# Reading a Charged Groove: A Nanobody on a Clp R Domain

The surface at issue is a mostly polar face of a small helical domain, where acidic side chains, an arginine and a small patch of alanine and valine lie close together. It belongs to a Clp R domain-containing protein from an unclassified Mycobacterium. The binder is a nanobody that reaches this face with its three variable loops, CDR1, CDR2 and CDR3.

Every structure and every outcome below is computed by a predictive model; none has been tested in the laboratory.

Target sequence: MFERFTETARQSIVGSQREAKSLNQASVGAELLLVSVLDQPDPILGPILESHGINAAAVRGRIWAVCDAGGETPSGHIPFSPEVKKALELSLRESLGLGHTEIGPLHLLLGVLAEGDNAGVQTLRDLNVDVAALTRELKTRAG

Starting nanobody sequence: QVQLVESGGGLVQPGRSLRLSCAASGYTIKFSRKAWYRQAPGKQRELVASISHRGSTNYADSVKGRFTISRDNGKNTVYLQMNSLKPEDTAVYYCNVGREEYWGQGTQVTVSS

In silico complex, binder last:
């Protein structure tokens, strides 16, 4: 799976680990993967996100407003949550279903949306994002 | 509209128990920090208990071993079980969801003989 990741997808993974550590989280949640994907420059994803009113600052602000309180600062590698593990599996399925050979930030986002029952999707809904419309446009523009 | 509605407060004798409930509507609280705060007359509001999305709990020292926070995601509800109540537990109890984002109106708990 990871051998298929583009550099920006790998940076999204690294960024999600950094976000989890800074918030003293015991696992990397889907909302942290989401915001790290949004941080990546991408000529296809960027314009789509803008047209749906999505920006990393707004997503971060929402995560902070509802975030789980952290306890101790983690002292090592922070594991992925079960929902992130599933989202990563779904990202591969989305890439293959589109006829693609790599997993980029767009596929990571599709994976989070396809998993569906996670704090990342809830964050988007809190910001009044039409998740179904976003999903359709992502698939259309990726193909 | 997001609403948090507390119930279960009242007047009880020392040593008795109460269970507070906070039902949320207009917002799914599953993925948020959930907490109970209390404010006694003339005092600042203080955290009583919190529970994370994943079930980690924290308690004020004054209530450890007596109070238990829990939630039922299917009912979109958070609870506070309060055992061995003392007069110093007398306060208005507030449900909180998120990092100070959403608040209930409060329910009075009075512990008096």
């Amino acid at each position: 799976m990871f051998e298929r990741f583009t550099e920006t997808a790998r940076q999204s993974i690294v960024g999600s680990q950094r976000e989890a550590k800074s918030l003293n989280q015991a696992s990397v949640g889907a909302e942290l993967l989401l915001v790290s994907v949004l941080d990546q420059p991408d000529p296809i994803l960027g314009p789509i996100l803008e047209s749906h009113g999505i920006n990393a600052a707004a997503v971060r602000g929402r995560i902070w407003a509802v975030c789980d309180a952290g306890g101790e600062t983690p002292s090592g590698h922070i594991p992925f949550s079960p929902e992130v593990k599933k989202a990563l599996e779904l990202s591969l399925r989305e890439s293959l279903g589109l006829g693609h050979t790599e997993i980029g930030p767009l596929h990571l986002l599709l994976g989070v949306l396809a998993e569906g029952d996670n704090a990342g999707v809830q964050t988007l809904r809190d910001l009044n994002v039409d998740v179904a419309a976003l999903t359709r446009e992502l698939k259309t523009r990726a193909g | 509209q997001v609403q948090l509605v507390e119930s279960g407060g009242g007047l009880v004798q020392p040593g008795r128990s109460l269970r507070l409930s906070c039902a949320a509507s207009g917002y799914t609280i599953k993925f948020s920090r959930k907490a109970w705060y209390r404010q006694a007359p003339g005092k600042q509001r203080e955290l009583v208990a919190s529970i994370s999305h994943r079930g980690s709990t924290n308690y004020a020292d004054s209530v450890k071993g007596r109070f238990t926070i829990s939630r039922d995601n299917g009912k979109n509800t958070v609870y506070l079980q309060m055992n061995s109540l003392k007069p110093e537990d007398t306060a208005v109890y507030y449900c909180n969801v998120g990092r100070e984002e959403y608040w209930g109106q409060g329910t009075q708990v009075t512990v008096s003989s």

Residues are numbered sequentially along each chain, not by an antibody scheme. In the starting model, CDR1 does much of the work: the binder's Tyr27 hydrogen-bonds to the target's Arg62 and Asp126, Lys30 forms a salt bridge with Asp117, and Phe31 lies against Asp117, Asn118, Ala119 and Gln122. Arg33 sits over Asp68. In CDR2, Arg54 pairs with Glu83; in CDR3, Arg99 lies along Trp64 and Ala65, while Glu101 pairs with Arg62. Each design alters the best one so far, called the incumbent.

## 1. Y27L/F31I/S32D

This design changes three CDR1 residues, and its predicted affinity decreases sharply. Tyr27 and Phe31 supply the contacts described above, while Ser32 only grazes the target's Val66. With all three replaced, the model finds no placement it can trust, so there are no new contacts to read. Losing two aromatic side chains at once may matter, but the design cannot say which mutation does the harm. The starting design remains the incumbent.

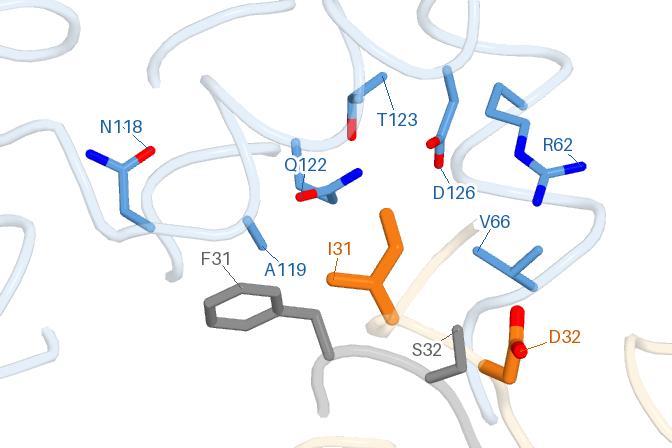
F31I and S32D in CDR1, with the old side chains in gray, the new ones in orange and target residues including Val66, Asn118, Ala119 and Gln122 in blue. Dashes in these pictures mark polar contacts in a single prediction; the discussion ignores those that don't recur across predictions.

## 2. S32R

Replacing CDR1's Ser32 with arginine is expected to reduce affinity. The new side chain does find partners: it forms a salt bridge with the target's Asp126 and lies against Ala65 and Val66. But it also brings positive charge close to the target's Arg62, and that repulsion may offset the gain. Nearby, Tyr27 loses its hydrogen bond to Arg62, and Arg54 loses the one to Ser27. The incumbent stands.

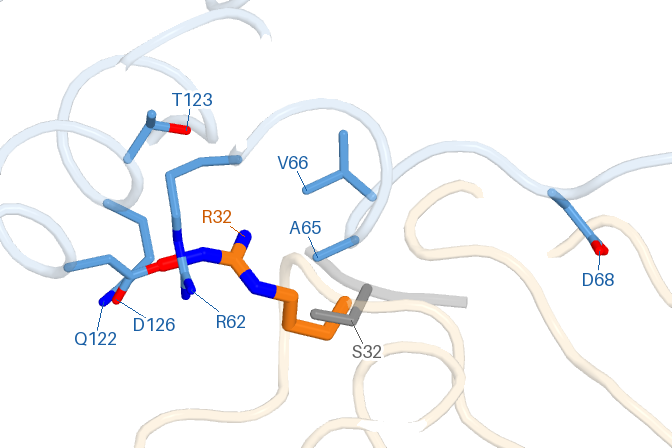
S32R beside the target's Arg62, Ala65, Val66 and Asp126.

## 3. F31L

With Phe31 changed to leucine, computed binding goes down by a wide margin. The phenylalanine lies over the target's Asp117, Asn118, Ala119 and Gln122; with leucine, the model no longer gives a dependable pose. Leucine is also nonpolar but has no aromatic ring, which suggests that greasiness alone is not enough here. The incumbent is unchanged.

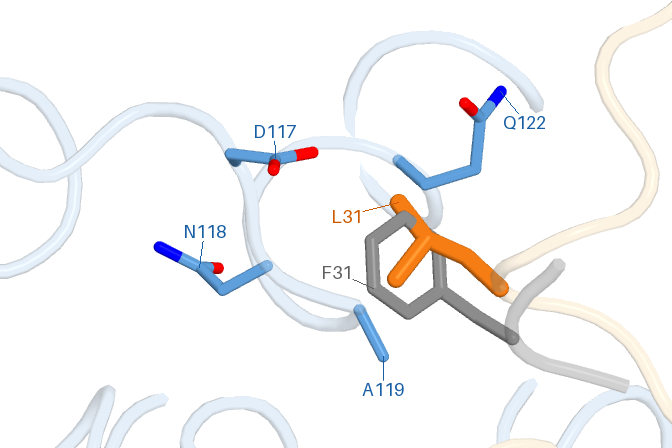
F31L facing the target's Asp117, Asn118, Ala119 and Gln122.

## 4. R33E

Here CDR1's Arg33 becomes glutamate, and the design comes out far behind in the prediction. The arginine lies against the target's Asp68, while its backbone pairs with that of Val66. After the mutation the binder has no reliable placement. A likely reason is charge: glutamate puts a negative group where the target already has one. The incumbent stays.

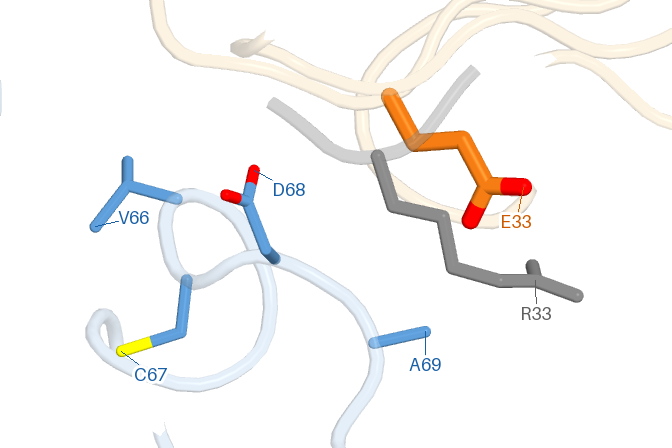
R33E near the target's Val66, Cys67, Asp68 and Ala69.

## 5. E101L

Swapping CDR3's Glu101 for leucine is expected to enhance affinity. This is not obvious from the contacts. The glutamate's salt bridge with the target's Arg62 disappears, and the leucine only lightly touches Arg62, Ala65 and Val66. Tyr27 also loses its hydrogen bonds to Arg62 and Asp126, while Arg99 gains one to the backbone of Asp68. On balance, these changes do not explain the improvement. Leu101 is carried forward in the new incumbent.

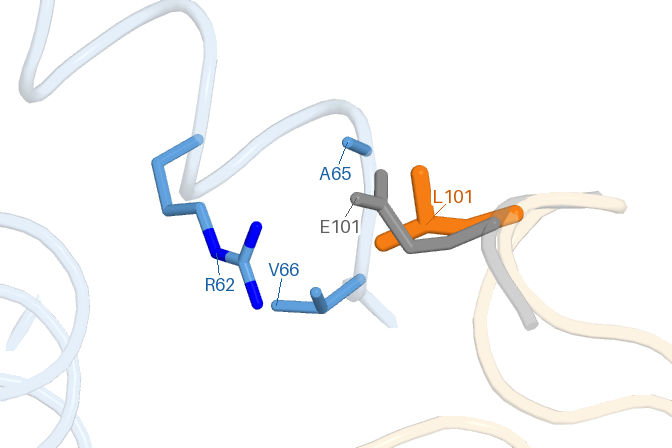
E101L beside the target's Arg62, Ala65 and Val66.

## 6. F31I

Isoleucine at position 31, now tested alone and beside Leu101, lowers predicted affinity severely. Phe31 still covers Asp117, Asn118, Ala119 and Gln122 in the incumbent, and once more the replacement leaves the model without a pose to rely on. As with leucine, the side chain is nonpolar but not aromatic, so the missing ring is a reasonable suspect. Phe31 is kept.

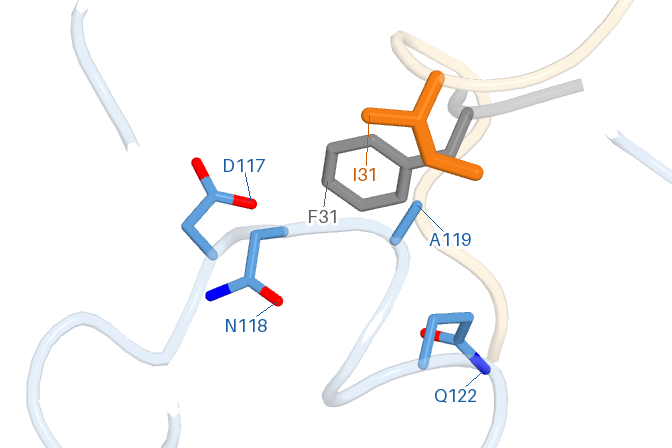
F31I facing the target's Asp117, Asn118, Ala119 and Gln122.

## 7. F31D

Aspartate at the same position also falls far behind in the prediction. It gives up the aromatic surface that lies over the target's Ala119 and Gln122, and it adds a negative charge next to Asp117. Like charges probably repel here, though with no trustworthy pose the contacts cannot confirm it. The incumbent keeps Phe31.

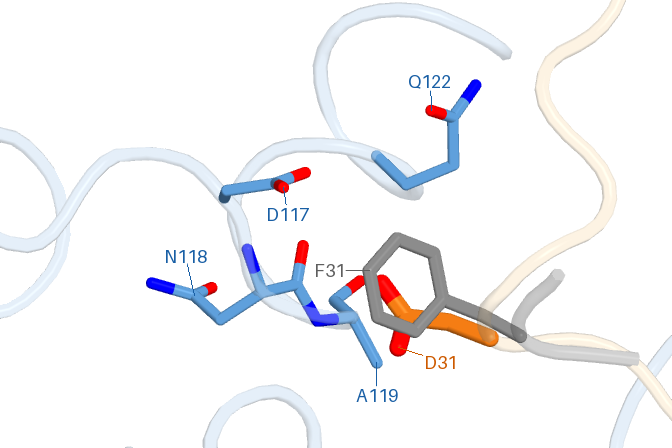
F31D facing the target's Asp117, Asn118, Ala119 and Gln122.

## 8. T28L/R99K/Y102F

This design joins one CDR1 mutation to two in CDR3, and its predicted affinity decreases. Residue 28 merely grazes the target's Gln122 before and after. Lys99 still hydrogen-bonds to target backbone, at Trp64 and Cys67, but lies against Ala65 alone, where Arg99 also covered Trp64 and Cys67. Phe102 has no hydroxyl, so Tyr102's hydrogen bond to Arg62 is lost. Gains elsewhere, including a salt bridge from Arg33 to Asp68, do not make up the difference. The three mutations cannot be judged separately, and none is kept.

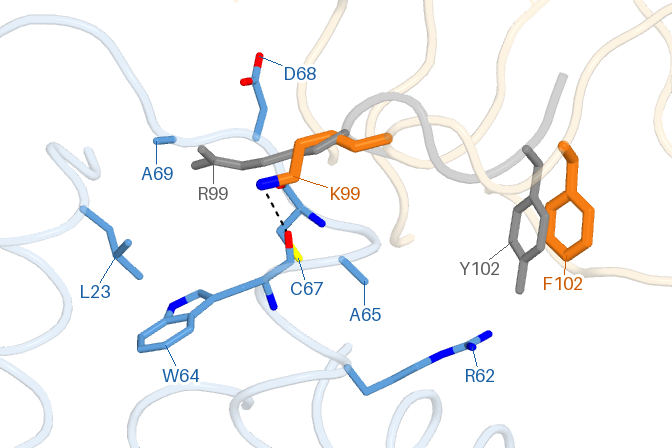
R99K and Y102F in CDR3, near the target's Arg62, Trp64, Ala65 and Cys67.

## 9. R99F

Phenylalanine in place of Arg99 sends computed binding down steeply, and the whole binder shifts on the target. Arg99 hydrogen-bonds to the backbone of Trp64 and Asp68; Phe99 instead lies against Ala65 and Val66. The new pose has gains, such as a hydrogen bond from Tyr27 to Asp126, and losses, such as the one from Tyr102 to Arg62. This exchange of contacts does not by itself explain so large a drop. Arg99 stays in the incumbent.

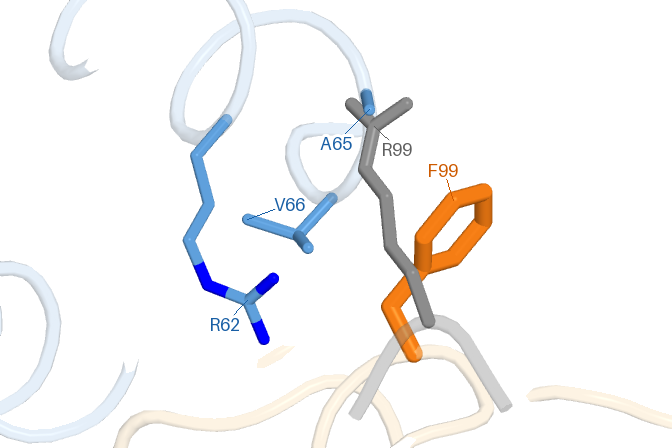
R99F near the target's Arg62, Ala65 and Val66, with the old binder laid onto the new pose.

## 10. F31H

Histidine at position 31 comes out ahead in the prediction. It still lies against the target's Asp117, Asn118 and Ala119, gives up Gln122, and adds a hydrogen bond to Asp117. Histidine is both aromatic and polar, which may be why it suits a spot beside an acidic residue. Tyr27 regains its hydrogen bonds to Arg62 and Asp126, and His53 gains one to Glu31, while Arg99 loses its bond to the backbone of Asp68. The new incumbent carries His31 and Leu101.

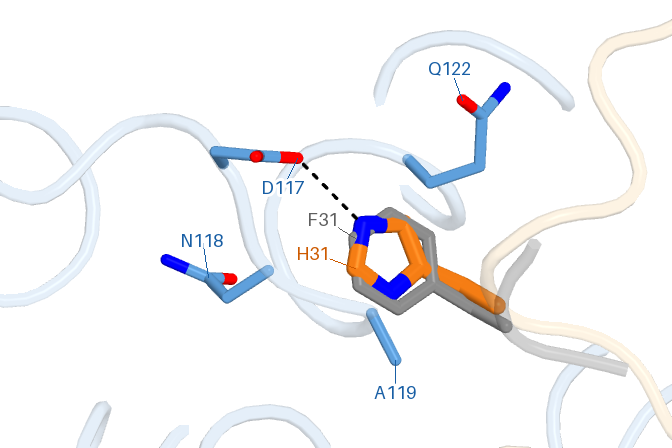
F31H facing the target's Asp117, Asn118, Ala119 and Gln122.

## 11. S52N/R54H/R99S

Two CDR2 mutations and one in CDR3 together raise predicted affinity, and the binder settles into a shifted pose. Ser52 had lain against Asp68; Asn52 hydrogen-bonds to the target's Gln25 and to the backbone of Cys67. Arg54 gives up salt bridges with Glu31 and Glu83, and His54 instead contacts Ser27, hydrogen-bonding to its backbone. Ser99 loses the arginine's reach to Trp64 but lies against Ala65 and Val66, and its own backbone hydrogen-bonds to Arg62. Tyr27 and His31 now both lie against Gln122. Since the mutations arrive together, the credit cannot be divided. All three join the incumbent.

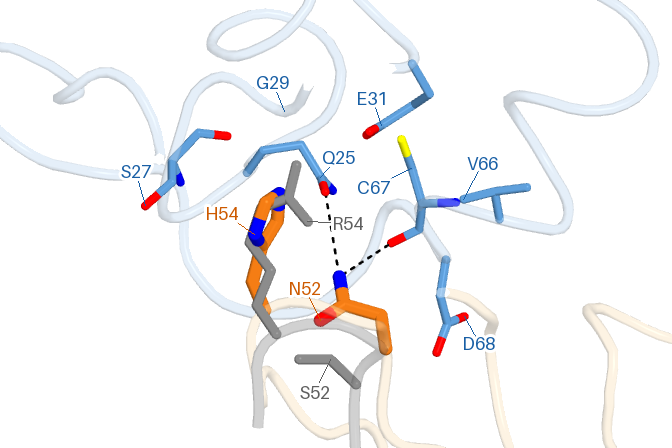
S52N and R54H in CDR2, near the target's Gln25, Ser27, Glu31, Cys67 and Asp68.

## 12. R33K

Lysine in place of Arg33 is expected to reduce affinity. It keeps the positive charge and the salt bridge with the target's Asp68, and hydrogen-bonds to the backbone of Ala65. What it loses is the arginine's broader coverage of Ala65 and Val66, and the binder's Asn58 also drops its hydrogen bond to the backbone of Asp68. Charge seems necessary here but not sufficient. Arg33 remains.

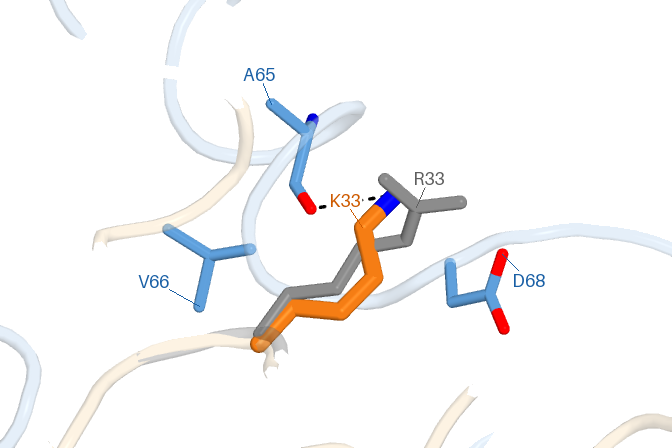
R33K beside the target's Ala65, Val66 and Asp68.

## 13. S99D

Turning CDR3's Ser99 into aspartate leaves the design far behind in the prediction. On paper a negative charge might attract the target's Arg62, yet no salt bridge forms. Instead the backbone hydrogen bond to Arg62 is lost, along with contact to Val66, and neighbouring Glu100 leaves Ala65. A charged group probably fits poorly against these small nonpolar residues. The incumbent keeps Ser99.

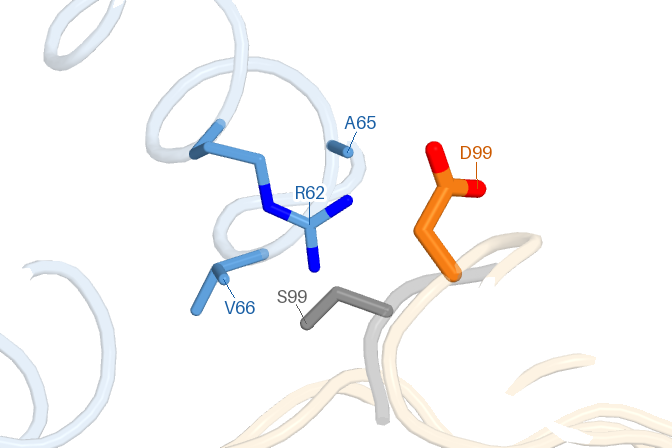
S99D near the target's Arg62, Ala65 and Val66.

## 14. H54Y

Tyrosine at CDR2 position 54 brings a large fall in predicted affinity. His54 rests on the target's Ser27 and hydrogen-bonds to its backbone. Tyr54 makes other contacts, with Gln25, Gly29 and Glu31, so it is hardly idle. The cost appears elsewhere: Arg33 and Glu100 no longer lie against Ala65, and Ser99 loses its backbone hydrogen bond to Arg62. The bulkier side chain may disturb how the other loops sit. His54 stays.

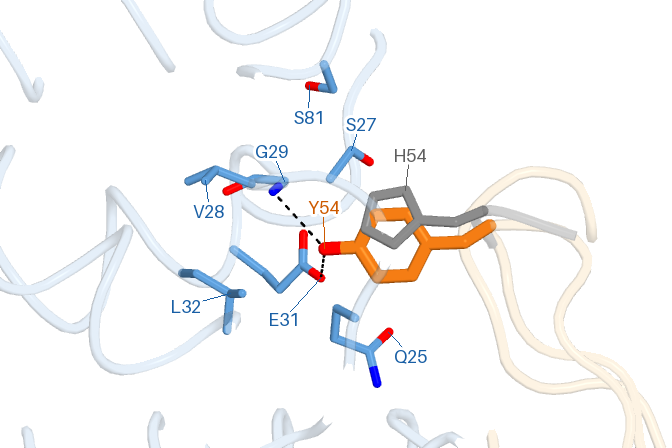
H54Y near the target's Gln25, Ser27, Gly29 and Glu31.

## 15. N58K

Changing CDR2's Asn58 to lysine leaves predicted affinity essentially where it was. The asparagine hydrogen-bonds to both the side chain and the backbone of the target's Asp68. Lysine replaces this with a salt bridge to Asp68, hydrogen bonds to the backbone of Asp68 and Ala69, and contact with Gly70. Arg33 already pairs with Asp68, so a second positive charge may add little. The incumbent retains Asn58.

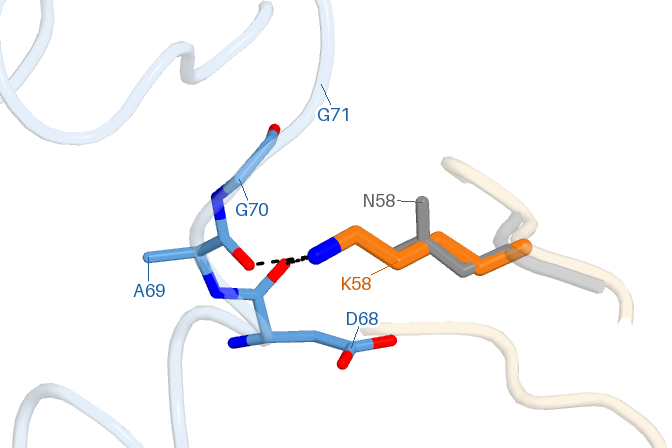
N58K beside the target's Asp68, Ala69 and Gly70.

## 16. H53W

Tryptophan at CDR2 position 53 is expected to reduce affinity greatly. Its direct contacts match those of His53: a hydrogen bond to the target's Glu31 and packing against Glu31, Val66, Cys67 and Ala119. The damage shows at Arg33, which loses its salt bridge with Asp68 and its contact with Ala65. Perhaps the larger ring system pushes the binder out of register. His53 is kept.

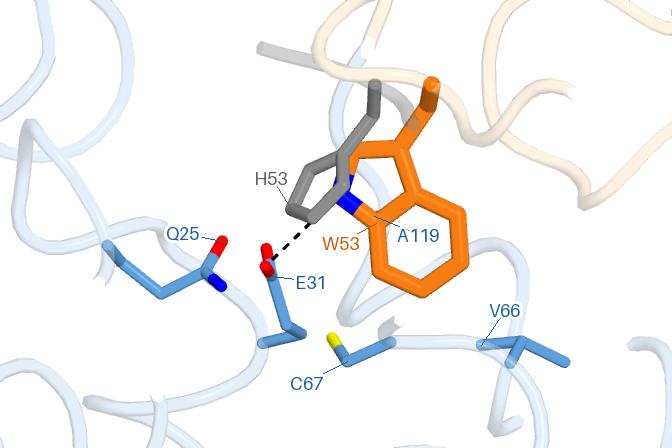
H53W near the target's Glu31, Val66, Cys67 and Ala119.

## 17. L101V

Trimming CDR3's Leu101 to valine makes computed binding go down markedly. In the incumbent's pose the leucine lies against the target's Arg62 and Asp126; valine only skims Arg62. Ser99 loses its backbone hydrogen bond to Arg62 and its contact with Val66, and Arg33 leaves Ala65. Both side chains are nonpolar, so the smaller size of valine is the likely problem. Leu101 remains.

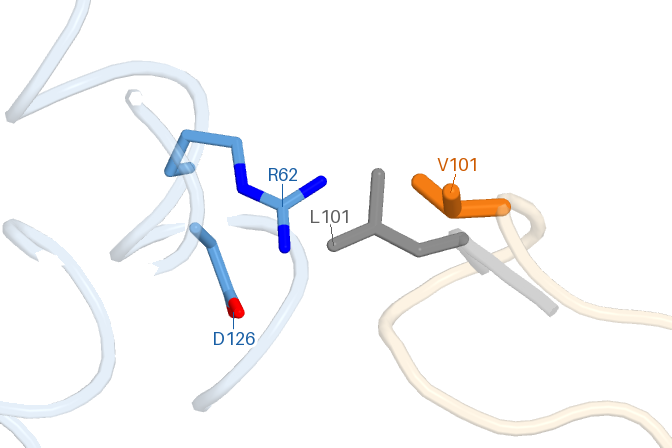
L101V beside the target's Arg62 and Asp126.

## 18. S50T/I51V/N58D

This trio of CDR2 mutations falls far behind in the prediction. Ser50's hydrogen bond to the target's Asp68 is gone, with Thr50 only brushing Asp68 and Ala69. Residue 51 has little contact either way. Asp58 loses both of asparagine's hydrogen bonds to Asp68 and rests on Ala69 and Gly70 instead. Negative charge facing Asp68 may contribute, but the mutations are not separated. The incumbent is unchanged.

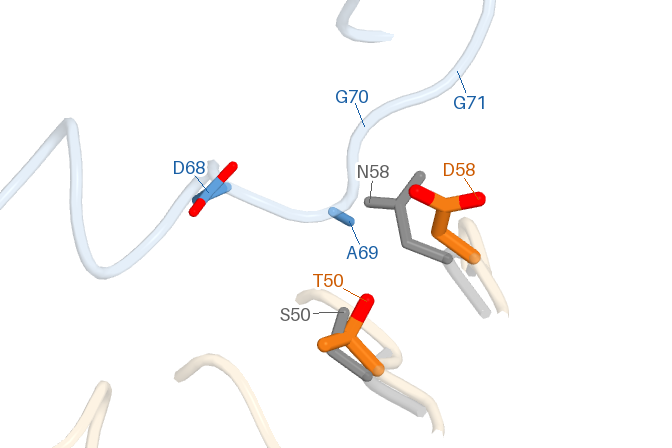
S50T and N58D near the target's Asp68, Ala69, Gly70 and Gly71.

## The final design

The best design overall is the one that enters with S52N/R54H/R99S, which also carries E101L and F31H. Its predicted affinity is far higher than that of the starting nanobody, and its modelled pose is a confident one.

Final nanobody sequence: QVQLVESGGGLVQPGRSLRLSCAASGYTIKHSRKAWYRQAPGKQRELVASINHHGSTNYADSVKGRFTISRDNGKNTVYLQMNSLKPEDTAVYYCNVGSELYWGQGTQVTVSS

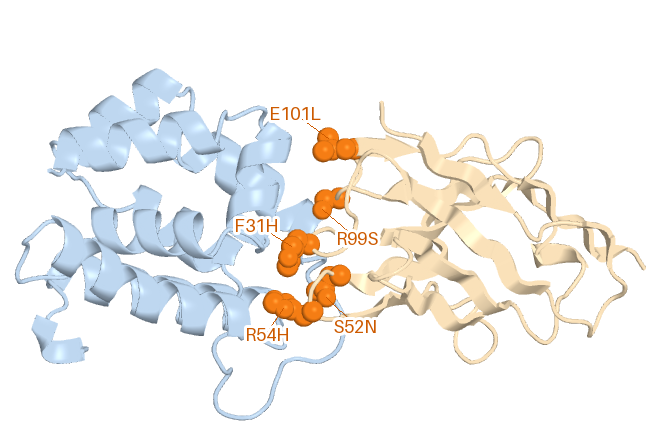
The whole final complex, with the target in pale blue, the binder in pale orange and the side chains that differ from the start as orange spheres.

## What this target wants from a binder

The predictions favor a binder that meets the target's acidic residues with aromatic, polar or positively charged side chains, and its Ala65 and Val66 with small or nonpolar ones.

Position 31 is the clearest case. Facing Asp117 and Ala119, it favors an aromatic side chain, best of all histidine, which can also hydrogen-bond; leucine, isoleucine and aspartate all do badly. Position 33 wants arginine over Asp68: lysine is weaker, and glutamate far worse. Position 101 favors leucine, with valine apparently too small and glutamate less favorable despite its salt bridge with Arg62.

In CDR2, histidine at 53 outperforms tryptophan, and histidine at 54 outperforms tyrosine, so extra bulk is a risk there. Position 58 accepts asparagine or lysine about equally. Asn52, His54 and Ser99 entered together, so how much each contributes is unknown, although aspartate at 99 is clearly disfavored in that setting.

The predictions also counsel against adding negative charge near Asp68 or Asp117, or positive charge near Arg62. Finally, a new contact is no guarantee of a gain: several designs make good local contacts and still fall behind, often as Arg33 or Ser99 loses its hold.